# A nanobody against a transposase helix-turn-helix domain

Target sequence: MRHWYDFPELLDRRKLKGLVDAGLSVRELSVREGCSRQCVVTALNRHGLTAKGQRGVMPRFLGRRKG

Starting nanobody: QVQLVESGGGPVEAGGSLRLSCAASGRTGSIPLLAWFRQAPGKEREFLSVLSWSSGVTSIADSVKGRFTMSRDPAKITVYLQMNGLKPEDTAVYYCAAETKPSGGYVDEEGAYDDWGQGTQVTVSS

Predicted structure:
Amino acid sequence: MRHWYDFPELLDRRKLKGLVDAGLSVRELSVREGCSRQCVVTALNRHGLTAKGQRGVMPRFLGRRKG
Amino acid sequence: QVQLVESGGGPVEAGGSLRLSCAASGRTGSIPLLAWFRQAPGKEREFLSVLSWSSGVTSIADSVKGRFTMSRDPAKITVYLQMNGLKPEDTAVYYCAAETKPSGGYVDEEGAYDDWGQGTQVTVSS
Repeated sequence: MRHWYDFPELLDRRKLKGLVDAGLSVRELSVREGCSRQCVVTALNRHGLTAKGQRGVMPRFLGRRKG
Repeated sequence: QVQLVESGGGPVEAGGSLRLSCAASGRTGSIPLLAWFRQAPGKEREFLSVLSWSSGVTSIADSVKGRFTMSRDPAKITVYLQMNGLKPEDTAVYYCAAETKPSGGYVDEEGAYDDWGQGTQVTVSS
């Protein structure tokens, strides 16, 4: 079983942020990486990033890291 | 519990290179992430790099990208930090850290890591 940290574009914050800034959604990232949406969400959370498609769950949790 | 021992620090002239080593021992069978941090006097610890132990995939902080690289030797249960083009502002104590418990913390913050080495001093002179 591969974990989020085994995917180069998910472990590297600069690469992941670049994809998020380019507008890729969680679903698009999941398709691109070949991993589950939860895998992508885990990577985003471990880097303090948020992508399109996380919105429905996110409004109730505490503030995330800015940047 | 994982014990981490850094080595390879010392004095170096500006523009020079050093390779730091971090040897892991103890319960090393399940380490997801290893990282390098540094701390200059009077400053907080600064994230430099993280490595996935299972895959060798790495990420490097923007501040040192192009000069520093992280790698591993699975046979020696050791990670390395190769530092090139050293500058006086790189003077710091360099720490190796491991995430051995799933914390959910940010990978570039010290709170994500639960086992730490004692550090190795790097001093860059002009």

The target is the transposase IS30-like HTH domain-containing protein of Methanocorpusculum labreanum. Every structure and effect described here comes from computer prediction, with no binding measured. Residues are numbered sequentially along each chain, without an antibody numbering scheme.

The site is largely helical. The binder's CDR1 loop rests on target Y5, while CDR2 lies along target Y5, D6, P8 and L11 to R13, with framework residues near target R14. CDR3 meets target W4, R46, G48 and R65. Each trial alters the working design, the best binder so far, and is judged against it.

## CDR2 beside target D6

Trial 1. Is S52D's acidic side chain, paired with a glycine (S52→D + S54→G), predicted to leave binding intact?

Result: No, predicted binding is severely impaired. Both serines hydrogen-bond to target D6, and S52 also lies against target Y5. The variant has no reliable pose. Placing one acid beside another while removing a neighboring hydroxyl could explain this, though the two changes cannot be separated.

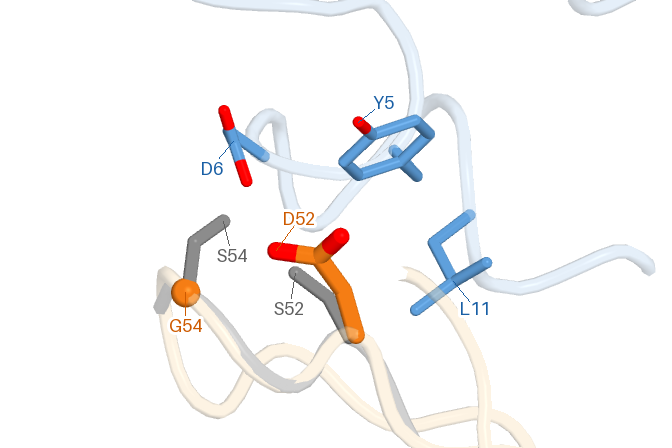
S52→D + S54→G overlaid on the earlier pose near target Y5, D6 and L11, with old side chains gray, new ones orange and target residues blue. Throughout, dashed lines are the polar contacts of just the one model drawn; some don't hold up in repeat predictions, and the text doesn't count them.

## CDR3 around target R46

Trial 2. Would Y106→W be expected to hurt how this binder sticks to the target?

Result: No, likely no real effect. The tyrosine touches target G48 and R65, whereas tryptophan keeps only G48. A larger ring seems to offer nothing extra, and Y106 stays.

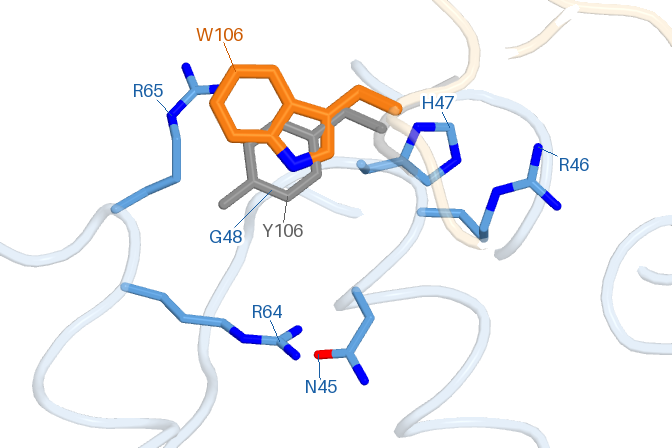
Y106→W near target G48 and R65.

Trial 3. Briefly: G105→E and predicted binding?

Result: It improves, and E105 joins the working design. Glycine and glutamate make the same backbone hydrogen bond to target R46, so the contacts do not explain the gain. Glutamate may stiffen the loop or suit the positive charge of the nearby target arginines.

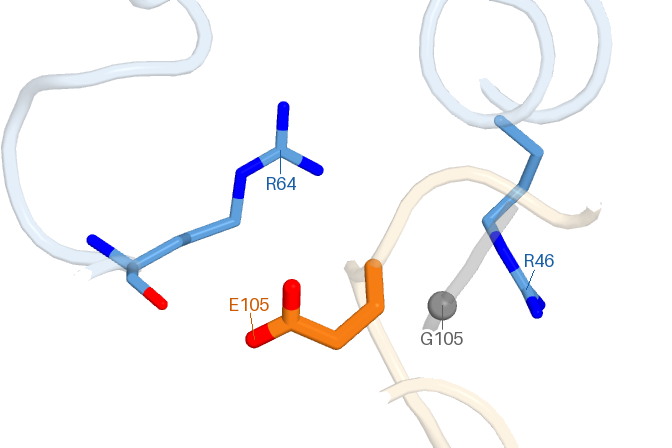
G105→E near target R46 and R64.

Trial 4. If you tried P102→D, what outcome for binding would you anticipate?

Result: A predicted decline, so P102 stays. Proline has no lasting contact with the target, while aspartate forms a salt bridge with target R46. That bridge may not repay the loss of proline's rigidity, or the crowding of acids around an arginine already paired with binder E99.

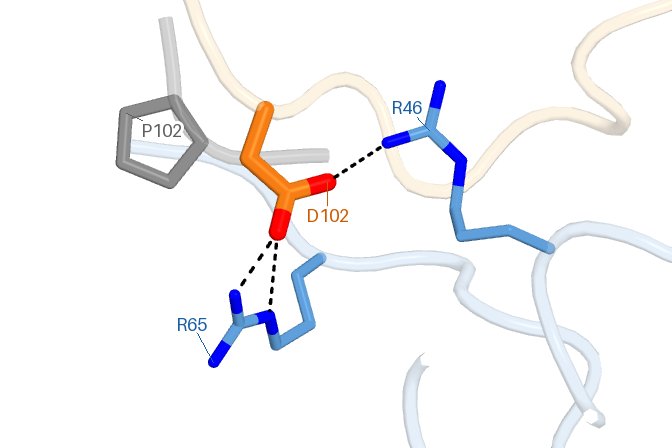
P102→D near target R46 and R65.

Trial 5. Does Y106→L leave predicted binding intact?

Result: Yes, and it improves it, so L106 is carried forward. In the working design, tyrosine lies against target G48 and R60. Leucine instead settles on target H47, which suggests that a compact hydrophobic group fits here better than either aromatic ring.

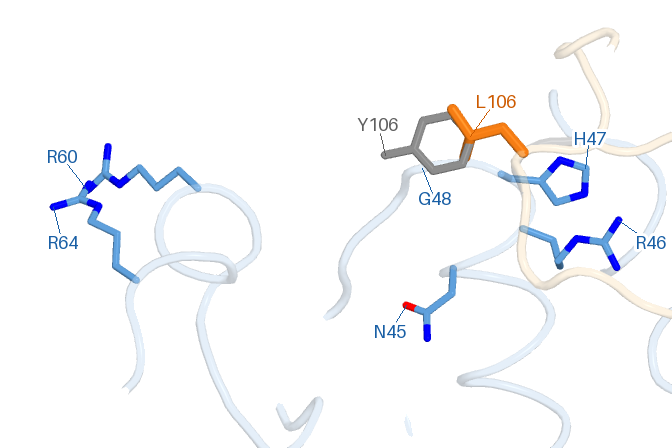
Y106→L near target H47, G48 and R60.

Trial 6. Would P102→Q + L106→D be expected to hurt binding?

Result: Yes, it is predicted to hurt badly, and the pair is dropped. P102 has no stable contact to lose, but L106 covers target H47. No trustworthy pose emerges for the variant. Charging a hydrophobic contact and loosening the loop are both plausible causes.

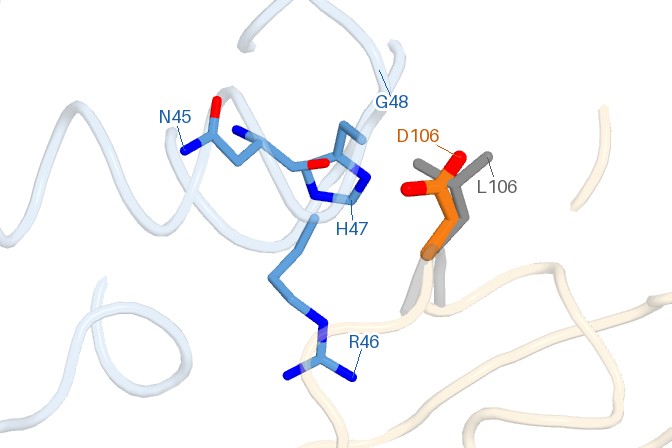
L106→D overlaid on the earlier pose near target R46, H47 and G48.

## Across the three loops

Trial 7. Briefly: T58→N + A112→V and predicted binding?

Result: It is greatly impaired, and neither change is kept. In CDR2, T58 grazes target L11 and D12, and asparagine grazes only L11. In CDR3, either residue at 112 just brushes target R46. Binder S52 loses a hydrogen bond to the backbone of target Y5, while binder S55 gains one to target D6. Such small shifts do not account for so large a loss.

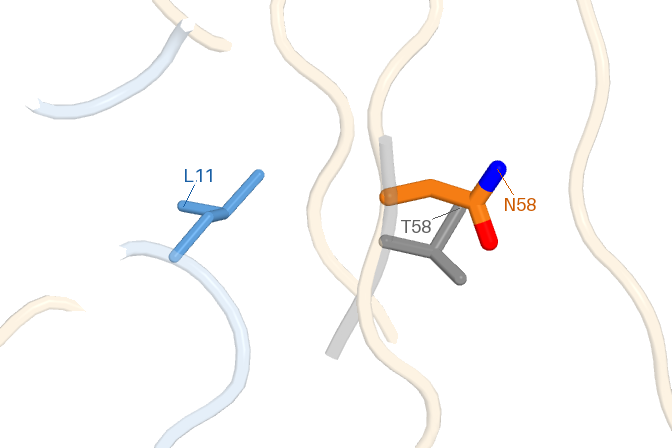
T58→N near target L11.

Trial 8. What would you anticipate for binding with L33→A + E105→K?

Result: A steep predicted decline, so the working design stands. Binder L33 rests on target Y5, and the backbone of binder E105 bonds to target R46. The variant cannot be placed with confidence. Alanine offers less surface to the tyrosine, and lysine brings positive charge toward arginines, so either could be responsible.

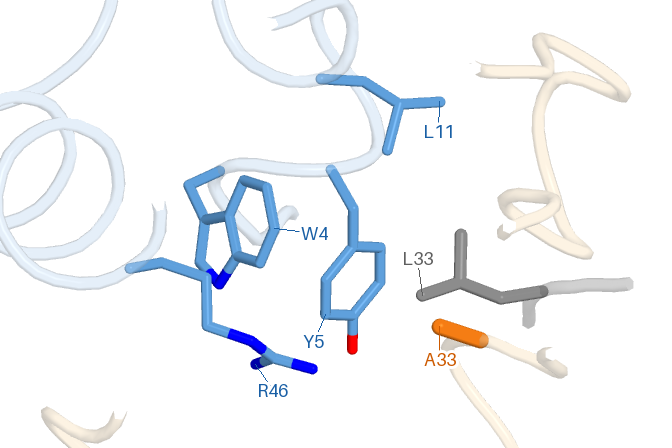
L33→A near target W4, Y5, L11 and R46.

Trial 9. Does P32→R + P102→D leave predicted binding intact?

Result: Yes, and it improves it, so both changes are adopted. In CDR1, arginine keeps proline's contact with target Y5, although it sits near the like charge of target R46. D102 adds a salt bridge to R46 that proline could not make. Binder V50 and S59 gain contact with target L11, and S55 bonds to target D6, while S52 and S59 lose hydrogen bonds to the target backbone.

D102 alone was unfavorable in trial 4, before L106 was present, so its value appears to depend on its surroundings. R32 might offset the cluster of acids, but this trial cannot divide the credit.

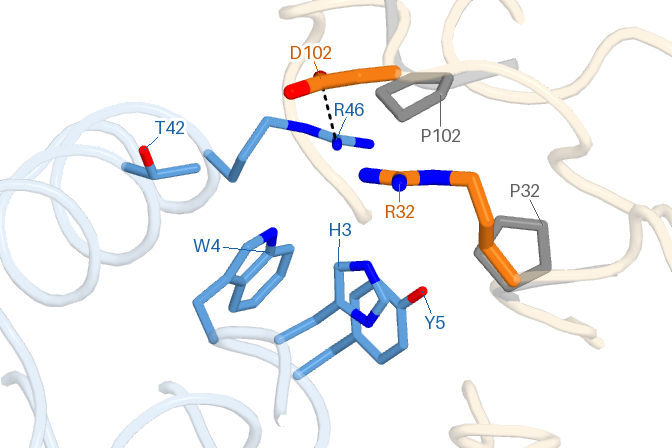
P32→R + P102→D near target W4, Y5 and R46.

Trial 10. Would R32→Y be expected to hurt binding?

Result: Yes, it is predicted to hurt a great deal, and R32 stays. Tyrosine still touches target Y5 and removes the like-charge pairing with target R46, so the contacts give no reason for the loss. Arginine may supply charge balance or a flexible fit that the ring cannot.

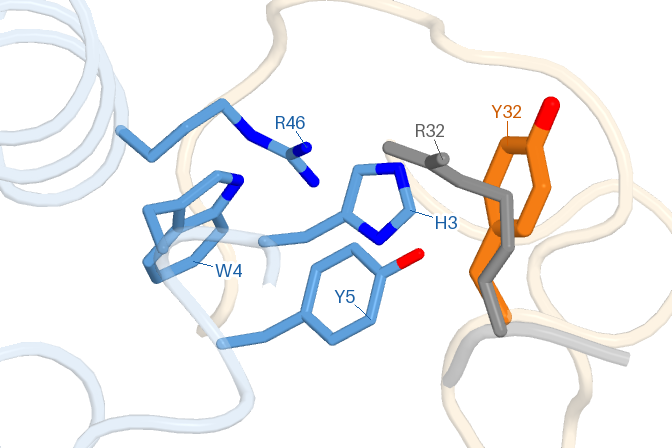
R32→Y near target W4, Y5 and R46.

## CDR2 beside target L11

Trial 11. Briefly: S59→N and predicted binding?

Result: No real effect, and S59 remains. Both residues lie against target L11 and D12, and asparagine adds a hydrogen bond to the L11 backbone. That bond may merely replace one with water.

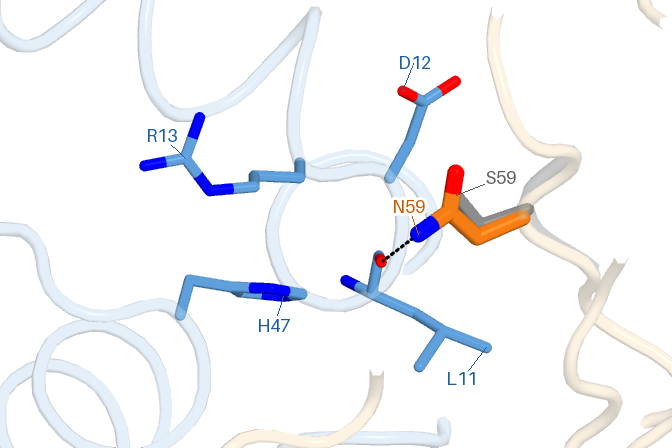
S59→N near target L11, D12 and R13.

## CDR3 and CDR1 around target W4 and R46

Trial 12. If you tried V107→I + D108→T, what outcome for binding would you anticipate?

Result: A large predicted decline, and the pair is discarded. V107 nestles against target W4 and R46 and makes a backbone-to-backbone hydrogen bond with R46, while D108 pairs with target R65. The variant's pose is uncertain. Isoleucine may overfill a snug space, and threonine cannot form the salt bridge, but their shares are unknown.

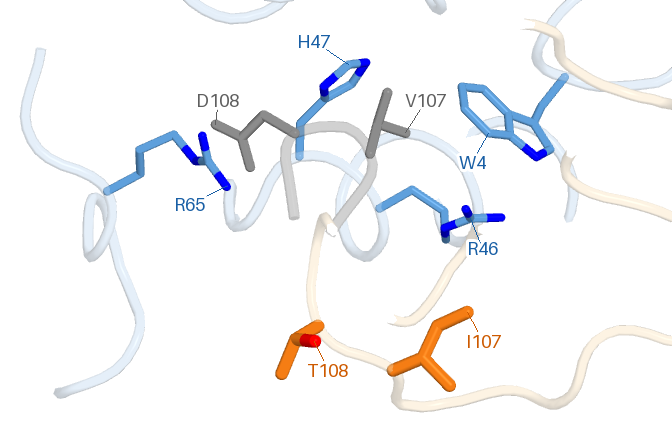
V107→I + D108→T overlaid on the earlier pose near target W4, R46 and R65.

Trial 13. Does E99→I leave predicted binding intact?

Result: No, it impairs it, so E99 stays. Glutamate forms a salt bridge with target R46, whereas isoleucine makes no lasting contact. Binder E105 also loses its backbone bond to R46, which now touches binder L106 and is no longer close to binder R32. E99 probably helps hold this target arginine in position.

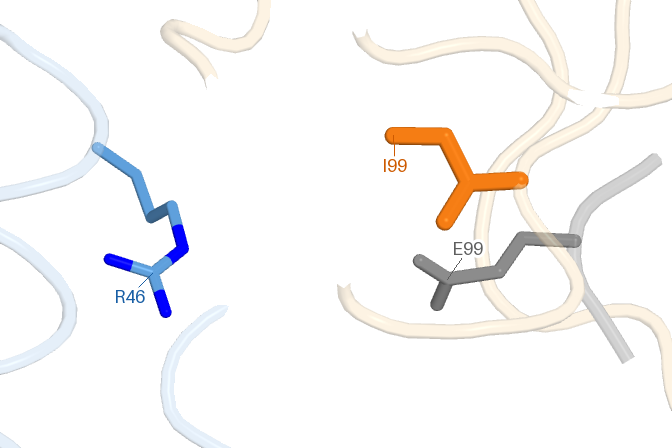
E99→I near target R46.

Trial 14. Would L33→W be expected to hurt binding?

Result: Yes, it is predicted to hurt severely, and L33 is retained. Leucine touches target Y5, while tryptophan reaches target W4, Y5 and R46. Binder L106 also comes against R46. Despite the added contact, the bulky ring may distort a closely fitted part of the interface.

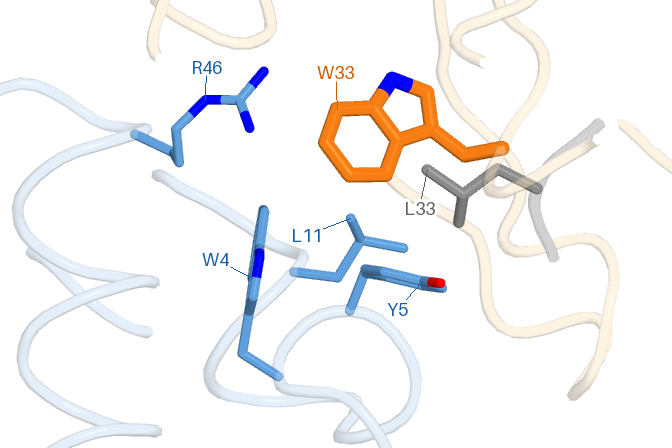
L33→W near target W4, Y5 and R46.

Trial 15. Briefly: D102→Y + L106→D and predicted binding?

Result: It is much impaired, and neither change survives. Y102 lies against target R46 without aspartate's salt bridge. D106 leaves target H47 for R46 and K66, forming a salt bridge with the lysine. This new pairing apparently does not make up for what is lost. Both variants containing D106 fare badly, though each carries a second change.

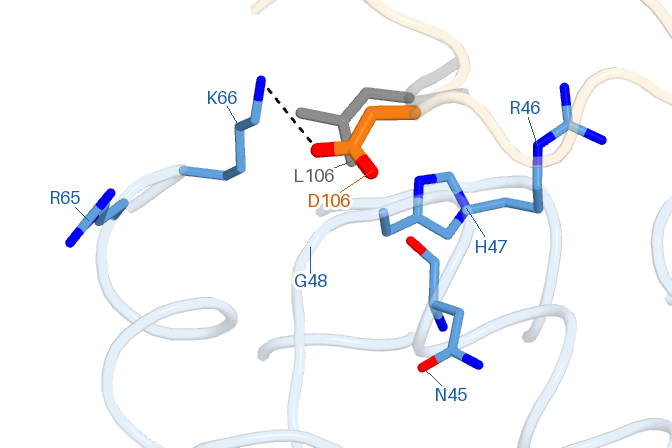
L106→D near target R46, H47 and K66.

## The flanks of the site

Trial 16. What would you anticipate for binding with S55→W + D108→S?

Result: A predicted decline, so the working design is unchanged. W55 touches target R2 and D6 but gives up serine's hydrogen bond to D6. S108 loses the salt bridge to target R65 and finds no stable replacement. Binder S59 trades contact with target L11 for a backbone bond to target R13. Either lost polar interaction could explain the decline.

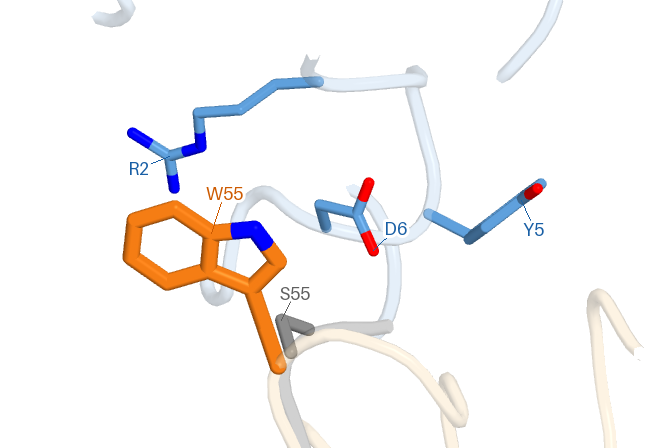
S55→W near target R2, Y5 and D6.

Trial 17. Does S59→T leave predicted binding intact?

Result: Yes, essentially untouched, and serine is kept. Threonine meets the same target residues, L11 and D12. Together with the asparagine trial, this suggests that the position tolerates various small polar side chains.

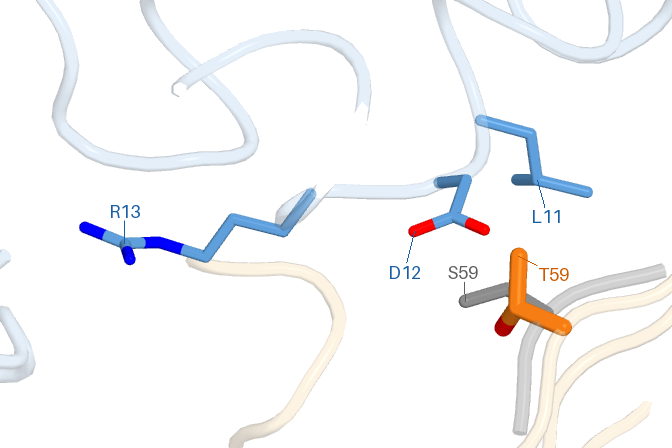
S59→T near target L11, D12 and R13.

Trial 18. Would L106→N + D108→N be expected to hurt binding?

Result: Yes, it is predicted to hurt, and the pair is dropped. N106 still touches target H47, but with a polar group. N108 loses the salt bridge to target R65 and only skims target R13, whose backbone gains a bond to binder S59. Reduced hydrophobic contact, lost charge or both may be responsible.

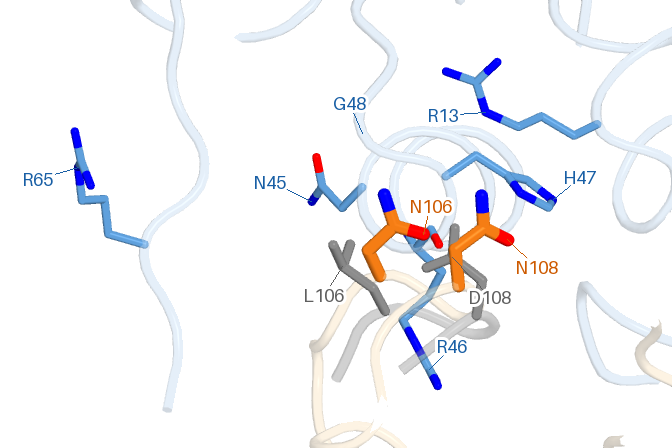
L106→N + D108→N near target R13, H47 and R65.

## What this target wants from a binder

The best design is the one from trial 9, carrying P32→R + P102→D + G105→E + Y106→L. It has a confidently modelled interface and is predicted to bind far better than the starting nanobody.

Final sequence: QVQLVESGGGPVEAGGSLRLSCAASGRTGSIRLLAWFRQAPGKEREFLSVLSWSSGVTSIADSVKGRFTMSRDPAKITVYLQMNGLKPEDTAVYYCAAETKDSGELVDEEGAYDDWGQGTQVTVSS

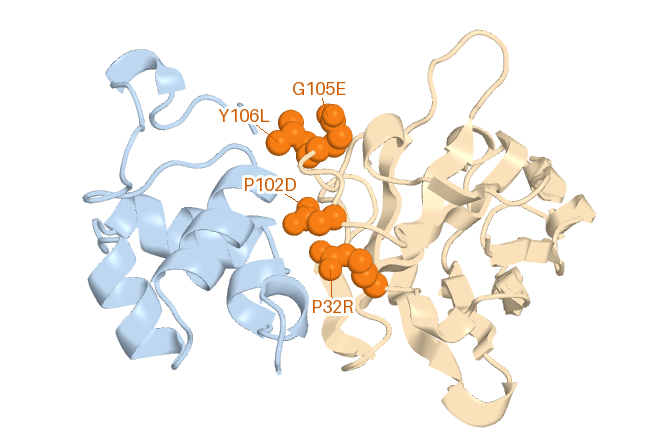
The final complex, with the target pale blue, the binder pale orange and side chains that differ from the start as orange spheres.

The predictions favor an acidic CDR3 facing the target's arginines. Binder E99 and D102 pair with target R46, binder E105 bonds to it through the backbone, and binder D108 pairs with target R65. D102 is favored only in the design that also has R32 and L106. Every variant lacking D108 fares worse, although none changes it alone.

They also favor modestly sized hydrophobic residues: binder L33 on target Y5, L106 on target H47, and V107 on target W4 and R46. At binder position 32, arginine is strongly preferred to tyrosine. In CDR2, the best design keeps serines at 52, 54 and 55 to hydrogen-bond with target D6, and V50 and V57 to cover target L11. Position 59 accepts serine, threonine or asparagine.

The predictions argue against tryptophan at binder position 33 and against trading E99 for a hydrophobic residue. Paired changes also counsel caution with an acid facing target D6, lysine at 105, polar residues at 106, and altering 58 and 112 together. An extra contact or salt bridge alone does not guarantee better predicted binding.